# Shaping a minibinder's interface with a ferredoxin subunit

The target is the nitrite reductase/ring-hydroxylating ferredoxin subunit from Actinomadura luteofluorescens.

Target sequence: MSADLRSTGGRTVLCAADDVPPGRMLRVVTGDAGPLLVSNVNGTIHVTDDTCTHAEASLSEGDLEADRVVCPVHWAEFDLATGKALCFPASRPLAVYRAVVEDGMVVAFLARRSA

Starting binder sequence: SKRLSAEEARKKLRKDLKSIIEDKGLAIELANILIDAAEGLRYEKKVKVARKINRKLENALKEKNIKDKEILEKIMEVVKEFVDNMEAALQ

Modelled complex:
Amino acid sequence: MSADLRSTGGRTVLCAADDVPPGRMLRVVTGDAGPLLVSNVNGTIHVTDDTCTHAEASLSEGDLEADRVVCPVHWAEFDLATGKALCFPASRPLAVYRAVVEDGMVVAFLARRSA
Amino acid sequence: SKRLSAEEARKKLRKDLKSIIEDKGLAIELANILIDAAEGLRYEKKVKVARKINRKLENALKEKNIKDKEILEKIMEVVKEFVDNMEAALQ
């Protein structure tokens, strides 16, 4: 079950849902994808890129405030549901991936990342 | 390794911004805005103060039409260093 689900249709199994309790974030490194951020906002799982679009910083090392992540380097903020840059210095949105919780696992649908 | 006092951090901020920003009046204006906002570090969490600082910085840079990417990045690094220094000095 798990191996087929992870590979089928662009689906990637990222982590156990229990590893990301409410109010927490987890950085997940997959094979050929860049690092991803799994965040739990009041029971809702969001999956985004982990790399801040303003500077190459890990968002998992920052702060989760309600429904936004705050980058630890220059305090850029992003909406975790939409990826929208919420304040200067962020201007480019954070990539957001559709994700579901299946059989206790966080599963994301990753888009192609190369041009 | 030498930590800066609050006054040393403020002095360094003014010097660094004047070295980056051609309009010295603007550099001083930005420094004063940042220095005033950083007093919040005595009473508020760093993330709240940083959010206020970023909002004020964006407004000032936009008003003066500062868009050069390299200059903006240098300003952001100076601001980060200043906030970190003030956090250490005031807490």

All structures and effects described here come from computation, and none has been measured by experiment.

## Binder helix 3 at target Trp75 and Phe88

The first trial, Lys46→Phe + Ala50→Met, is predicted to impair binding relative to the starting design, which remains the incumbent, the best design so far. Both original binder residues rest against target Trp75, and the variant has no reliable bound arrangement. The bulkier pair may crowd that ring, though neither replacement can be blamed alone.

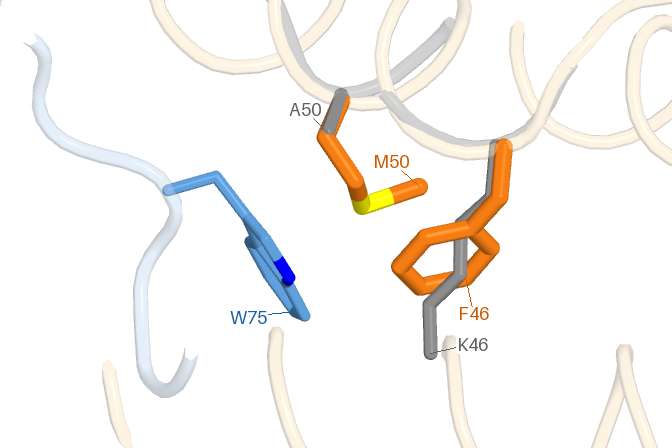
Lys46→Phe + Ala50→Met beside target Trp75, with old side chains gray, new ones orange and target residues blue. Throughout, dashed lines are the polar contacts of just the one model drawn; some don't hold up in repeat predictions, and the text doesn't count them.

The Leu57→Ile variant, modelled with the target, seems no different as a binder and is set aside. Either isomer touches target Phe88, suggesting tolerance of a shifted branch. Binder Met76 gains a backbone hydrogen bond to target His74 and loses contact with target Pro89.

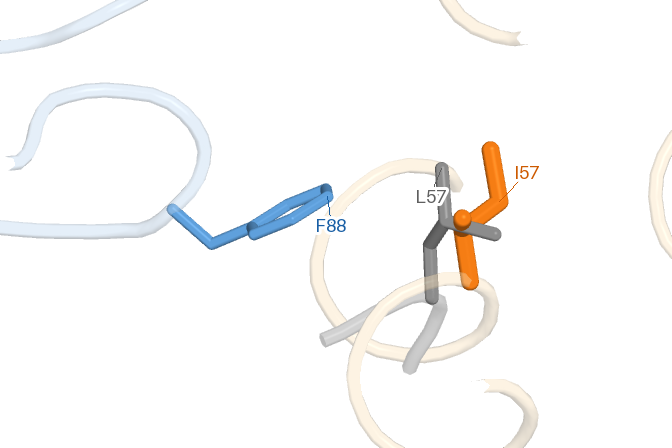
Leu57→Ile beside target Phe88.

## Binder helices 4 and 2

With Lys80→Met, predicted affinity is lower than the incumbent's. Binder Lys80, on helix 4, lies against target Val73 and His74, whereas the variant cannot be placed with confidence. Methionine keeps a long, flexible chain, so the lysine's charged tip may matter, although its contacts do not show why.

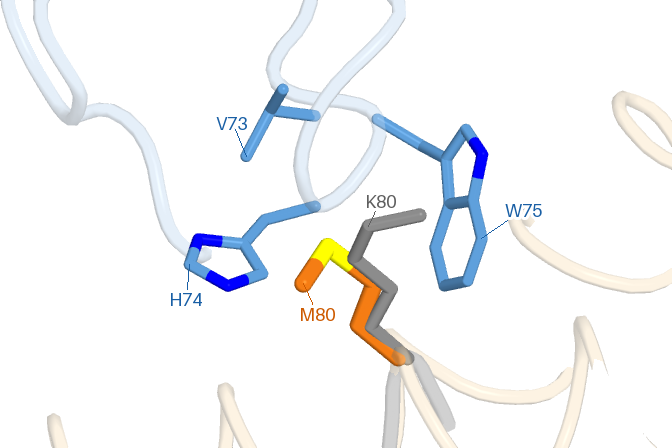
Lys80→Met near target Val73, His74 and Trp75.

Against the incumbent, Glu77→Leu + Lys80→Asp likely loses on computed binding, and no dependable complex emerges. Leucine cannot make binder Glu77's hydrogen bond to target His74, and aspartate lacks the long chain that Lys80 lays on the target. Either loss could be responsible.

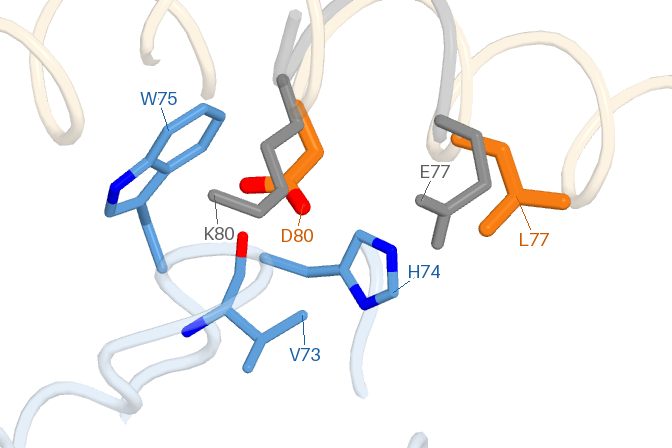
Glu77→Leu + Lys80→Asp near target Val73, His74 and Trp75.

Leu30→Phe leaves predicted binding about where it was. This helix 2 position makes no lasting target contact with either side chain, which probably explains the tie. Binder Met76 again gains a backbone hydrogen bond to target His74, but the starting design stays the incumbent.

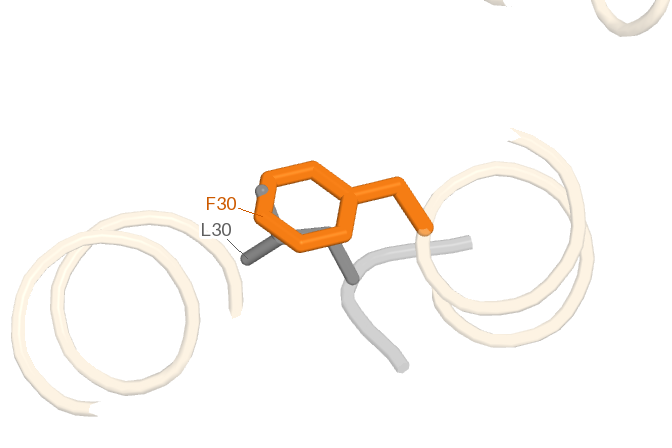
Leu30→Phe, with no target residue close enough to draw.

## Binder helix 3 along the target's strands

Modelled in the complex, Arg51→Ile + Leu61→Ile appears to bind far more strongly and becomes the incumbent. Binder Arg51 forms salt bridges with target Glu65 and Glu77 but sits near the positive target Arg68. Isoleucine removes that likely repulsion and lies against target Val70 and Glu77.

Neighboring binder residues take over the salt bridges: Lys48 pairs with target Glu65, and Arg55 pairs with target Glu77 while touching Cys87. Binder position 61 contacts target Phe88 before and after. This trial alone cannot divide the credit between the replacements.

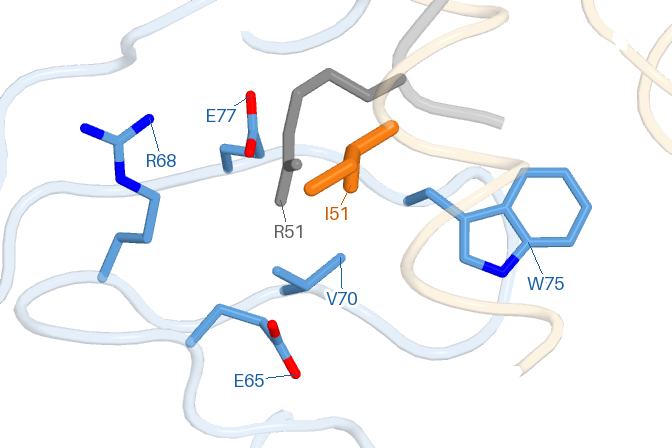
Arg51→Ile among target Glu65, Arg68, Val70, Trp75 and Glu77.

Ile51→Arg lowers predicted affinity relative to the new incumbent, isolating a contribution from Ile51, which stays. Arginine regains its salt bridges and its closeness to target Arg68. Meanwhile, binder Val47 leaves target Asp63, binder Lys48 loses its salt bridge, and binder Asn54 loses its hydrogen bond to the target Trp75 backbone. A residue's own attractive contacts can apparently come at its neighbors' expense.

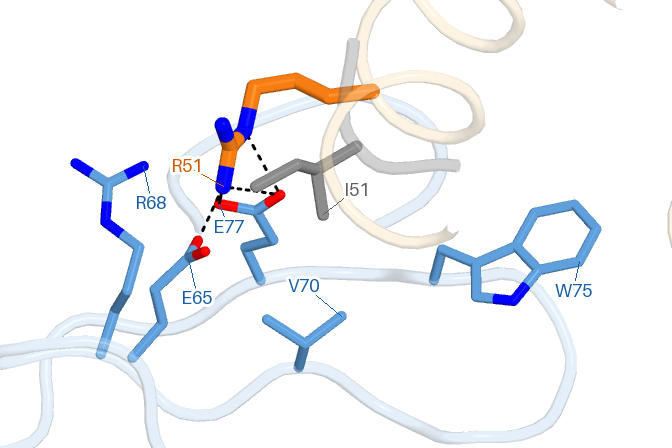
Ile51→Arg among target Glu65, Arg68, Val70, Trp75 and Glu77.

Ala50→Val is expected to lose to the incumbent on binding. Both side chains touch target Trp75, but valine's extra bulk may shift the helix. Binder Asn54 trades its hydrogen bond to the target His74 backbone for one to target Glu77. Binder Lys48 now touches target Glu65 without a salt bridge, and binder Ile51 meets target Arg68.

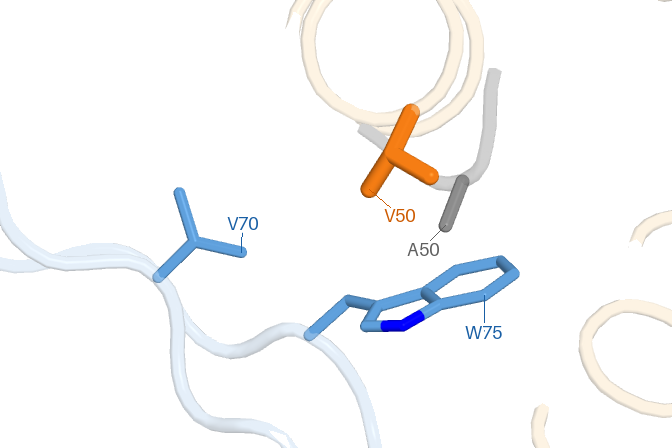
Ala50→Val beside target Val70 and Trp75.

## The target's loops at His54 and Phe88

Glu73→Leu impairs predicted binding. Binder Glu73, on helix 4, hydrogen-bonds to target His54, while leucine only grazes it. A hydrocarbon side chain has no oxygen to offer the histidine, which plausibly accounts for the loss.

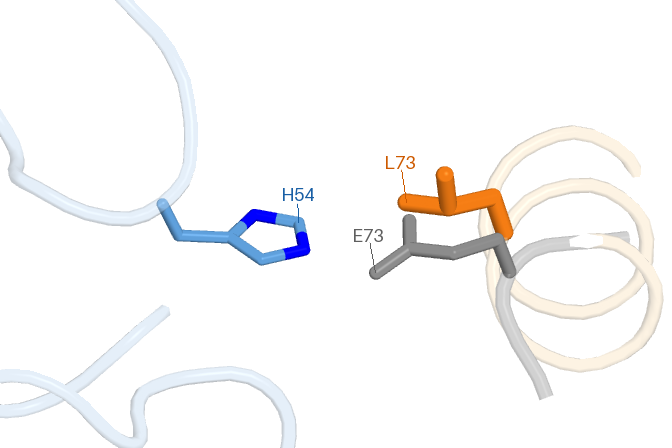
Glu73→Leu beside target His54.

The modelled Ile61→Val variant seems a weaker binder than the incumbent. Valine, one carbon smaller, no longer keeps contact with target Phe88, so reach appears important at this helix 3 position. Binder Leu72 also comes away from that ring, and binder Arg55 from target Cys87.

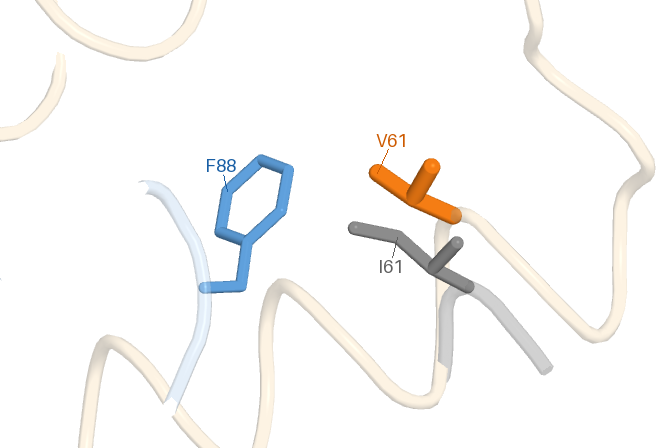
Ile61→Val beside target Phe88.

## The basic residues of binder helix 3

Predicted affinity for Lys48→Arg is about the same as the incumbent's, and lysine stays. Arginine only brushes target Glu65, where lysine forms a salt bridge. That bridge may be worth little, as is common when water competes for the charges.

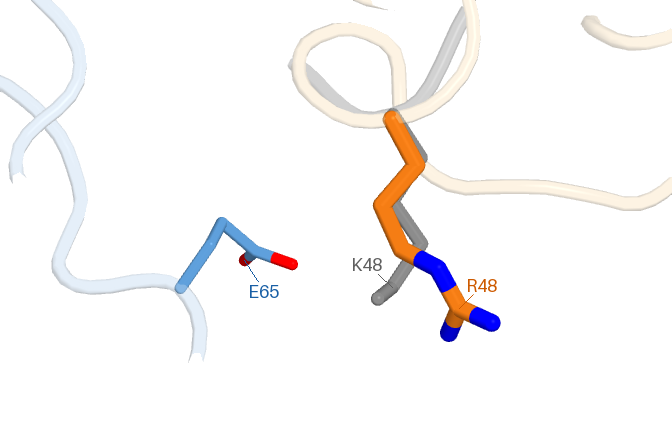
Lys48→Arg beside target Glu65.

Against the incumbent, Arg55→Asn loses heavily on predicted binding, with no trustworthy placement on the target. Binder Arg55 pairs with target Glu77 and touches Cys87, and the short, neutral asparagine cannot supply that salt bridge. Here arginine's contacts seem to outweigh its proximity to target Arg68.

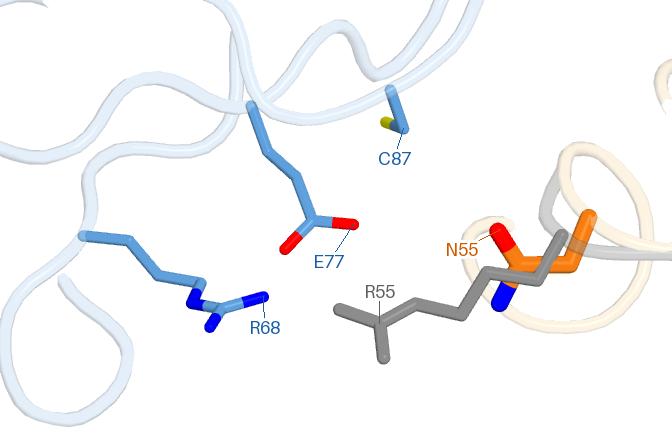
Arg55→Asn near target Arg68, Glu77 and Cys87.

Lys46→Arg + Lys48→Tyr greatly impairs computed binding and leaves the bound arrangement uncertain. In the incumbent, Lys46 lies on target Trp75 and Lys48 pairs with target Glu65. The larger groups may fit poorly, but their effects cannot be separated.

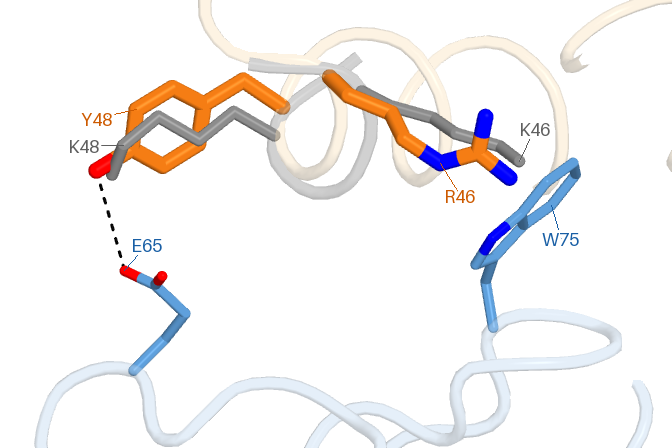
Lys46→Arg + Lys48→Tyr near target Glu65 and Trp75.

## Around target Cys87, Phe88 and Pro89

Modelled with the target, Glu58→Asp seems to bind more strongly and is carried forward. Both acids, on binder helix 3, touch target Cys87 and Phe88 and hydrogen-bond to the Phe88 backbone. The shorter chain may hold that bond at a smaller cost in flexibility.

Elsewhere, binder Met76 and Glu77 gain packing against target His54 and His74, respectively. Binder Arg55 leaves target Cys87, and binder Glu73 loses its hydrogen bond to target His54. These mixed changes do not clearly explain the gain.

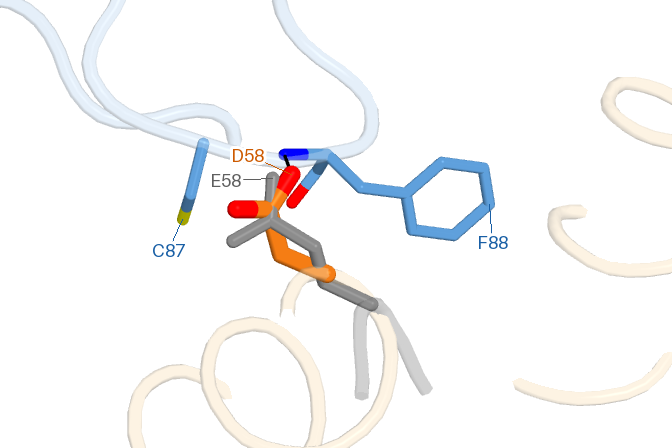
Glu58→Asp beside target Cys87 and Phe88.

With Met76→Ala, predicted affinity is higher, and the variant becomes the incumbent. Binder Met76 touches target His54, His74, Phe88 and Pro89, while alanine keeps only Pro89. However, binder Glu73 recovers its hydrogen bond to target His54. Trimming the methionine may let helix 4 settle more comfortably against these loops.

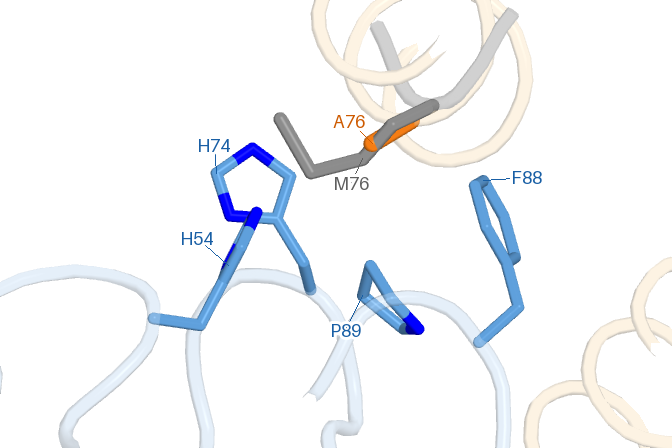
Met76→Ala among target His54, His74, Phe88 and Pro89.

## Polar contacts along binder helix 3

Asn54→Ile + Arg55→Trp is expected to bind far more weakly than the incumbent, and gives no convincing complex. Binder Asn54 touches target Phe88 and hydrogen-bonds to the backbone of target His74 and Trp75. Isoleucine's side chain cannot form those bonds, and tryptophan cannot replace the salt bridge to target Glu77. Both may contribute.

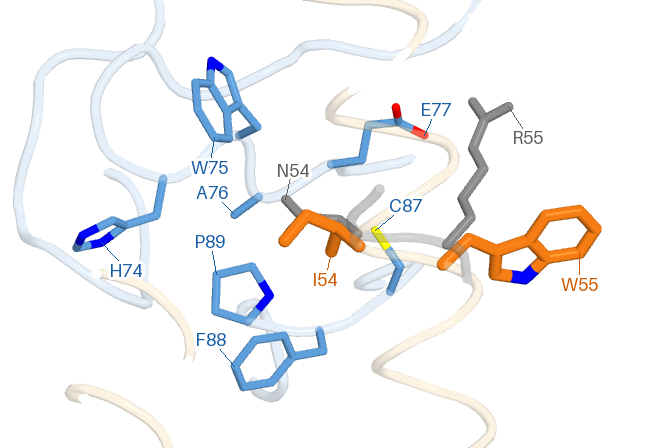
Asn54→Ile + Arg55→Trp near target His74, Trp75, Glu77, Cys87 and Phe88.

Lys48→Val makes no clear difference to predicted binding and is not kept. Valine gives up the salt bridge to target Glu65 and finds no steady contact of its own. Together with the arginine result, this suggests that the bridge is dispensable.

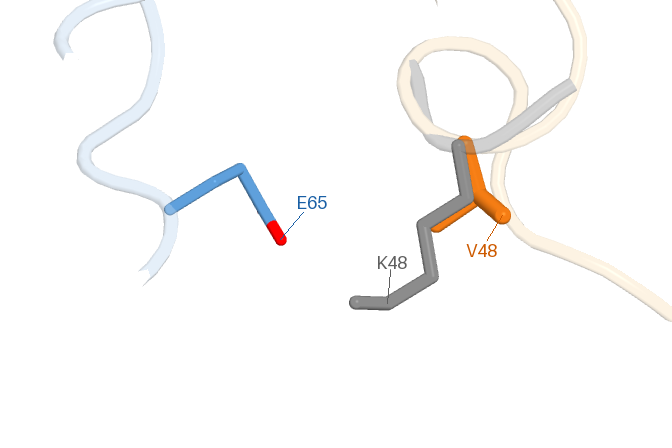
Lys48→Val beside target Glu65.

## The whole interface

The best design overall carries Arg51→Ile + Glu58→Asp + Leu61→Ile + Met76→Ala. Its interface is modelled with confidence, and it is predicted to bind far better than the starting design.

Final binder sequence: SKRLSAEEARKKLRKDLKSIIEDKGLAIELANILIDAAEGLRYEKKVKVAIKINRKLDNAIKEKNIKDKEILEKIAEVVKEFVDNMEAALQ

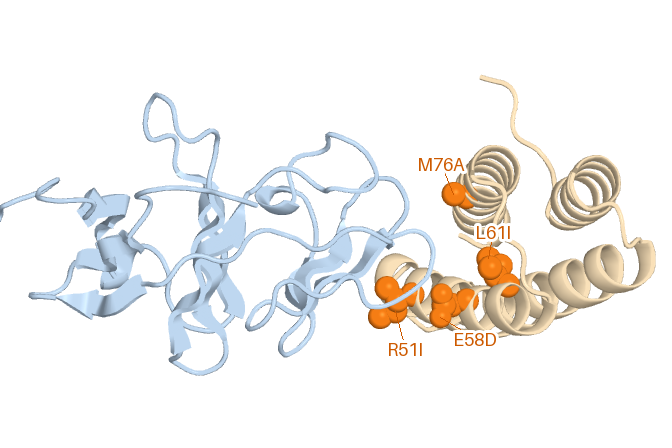
The final complex, with the target pale blue, the binder pale orange and side chains that differ from the start as orange spheres.

The predictions favor a binder whose helices 3 and 4 fit closely around target Trp75 and Phe88. Binder Lys46, Ala50, Lys80 and Val83 meet the tryptophan, with a small residue preferred at 50 and lysine over methionine at 80. Binder Leu57, Ile61, Leu72 and Ile75 meet the phenylalanine. Position 57 accepts leucine or isoleucine, while 61 appears to need more reach than valine offers. Nonpolar isoleucine suits binder position 51, facing target Val70, and small alanine suits 76, facing target Pro89.

The favored polar contacts join binder Asn54 and the short acid Asp58 to the target backbone, binder Arg55 to target Glu77, and binder Glu73 and Glu77 to target His54 and His74, respectively. The case for binder Asn54 and Glu77 is less direct, since each is replaced only in a pair. Binder position 48 can do without its salt bridge.

The predictions argue against adding bulk beside target Trp75, placing arginine at binder position 51, or giving up the polar partnerships of binder Arg55 and Glu73.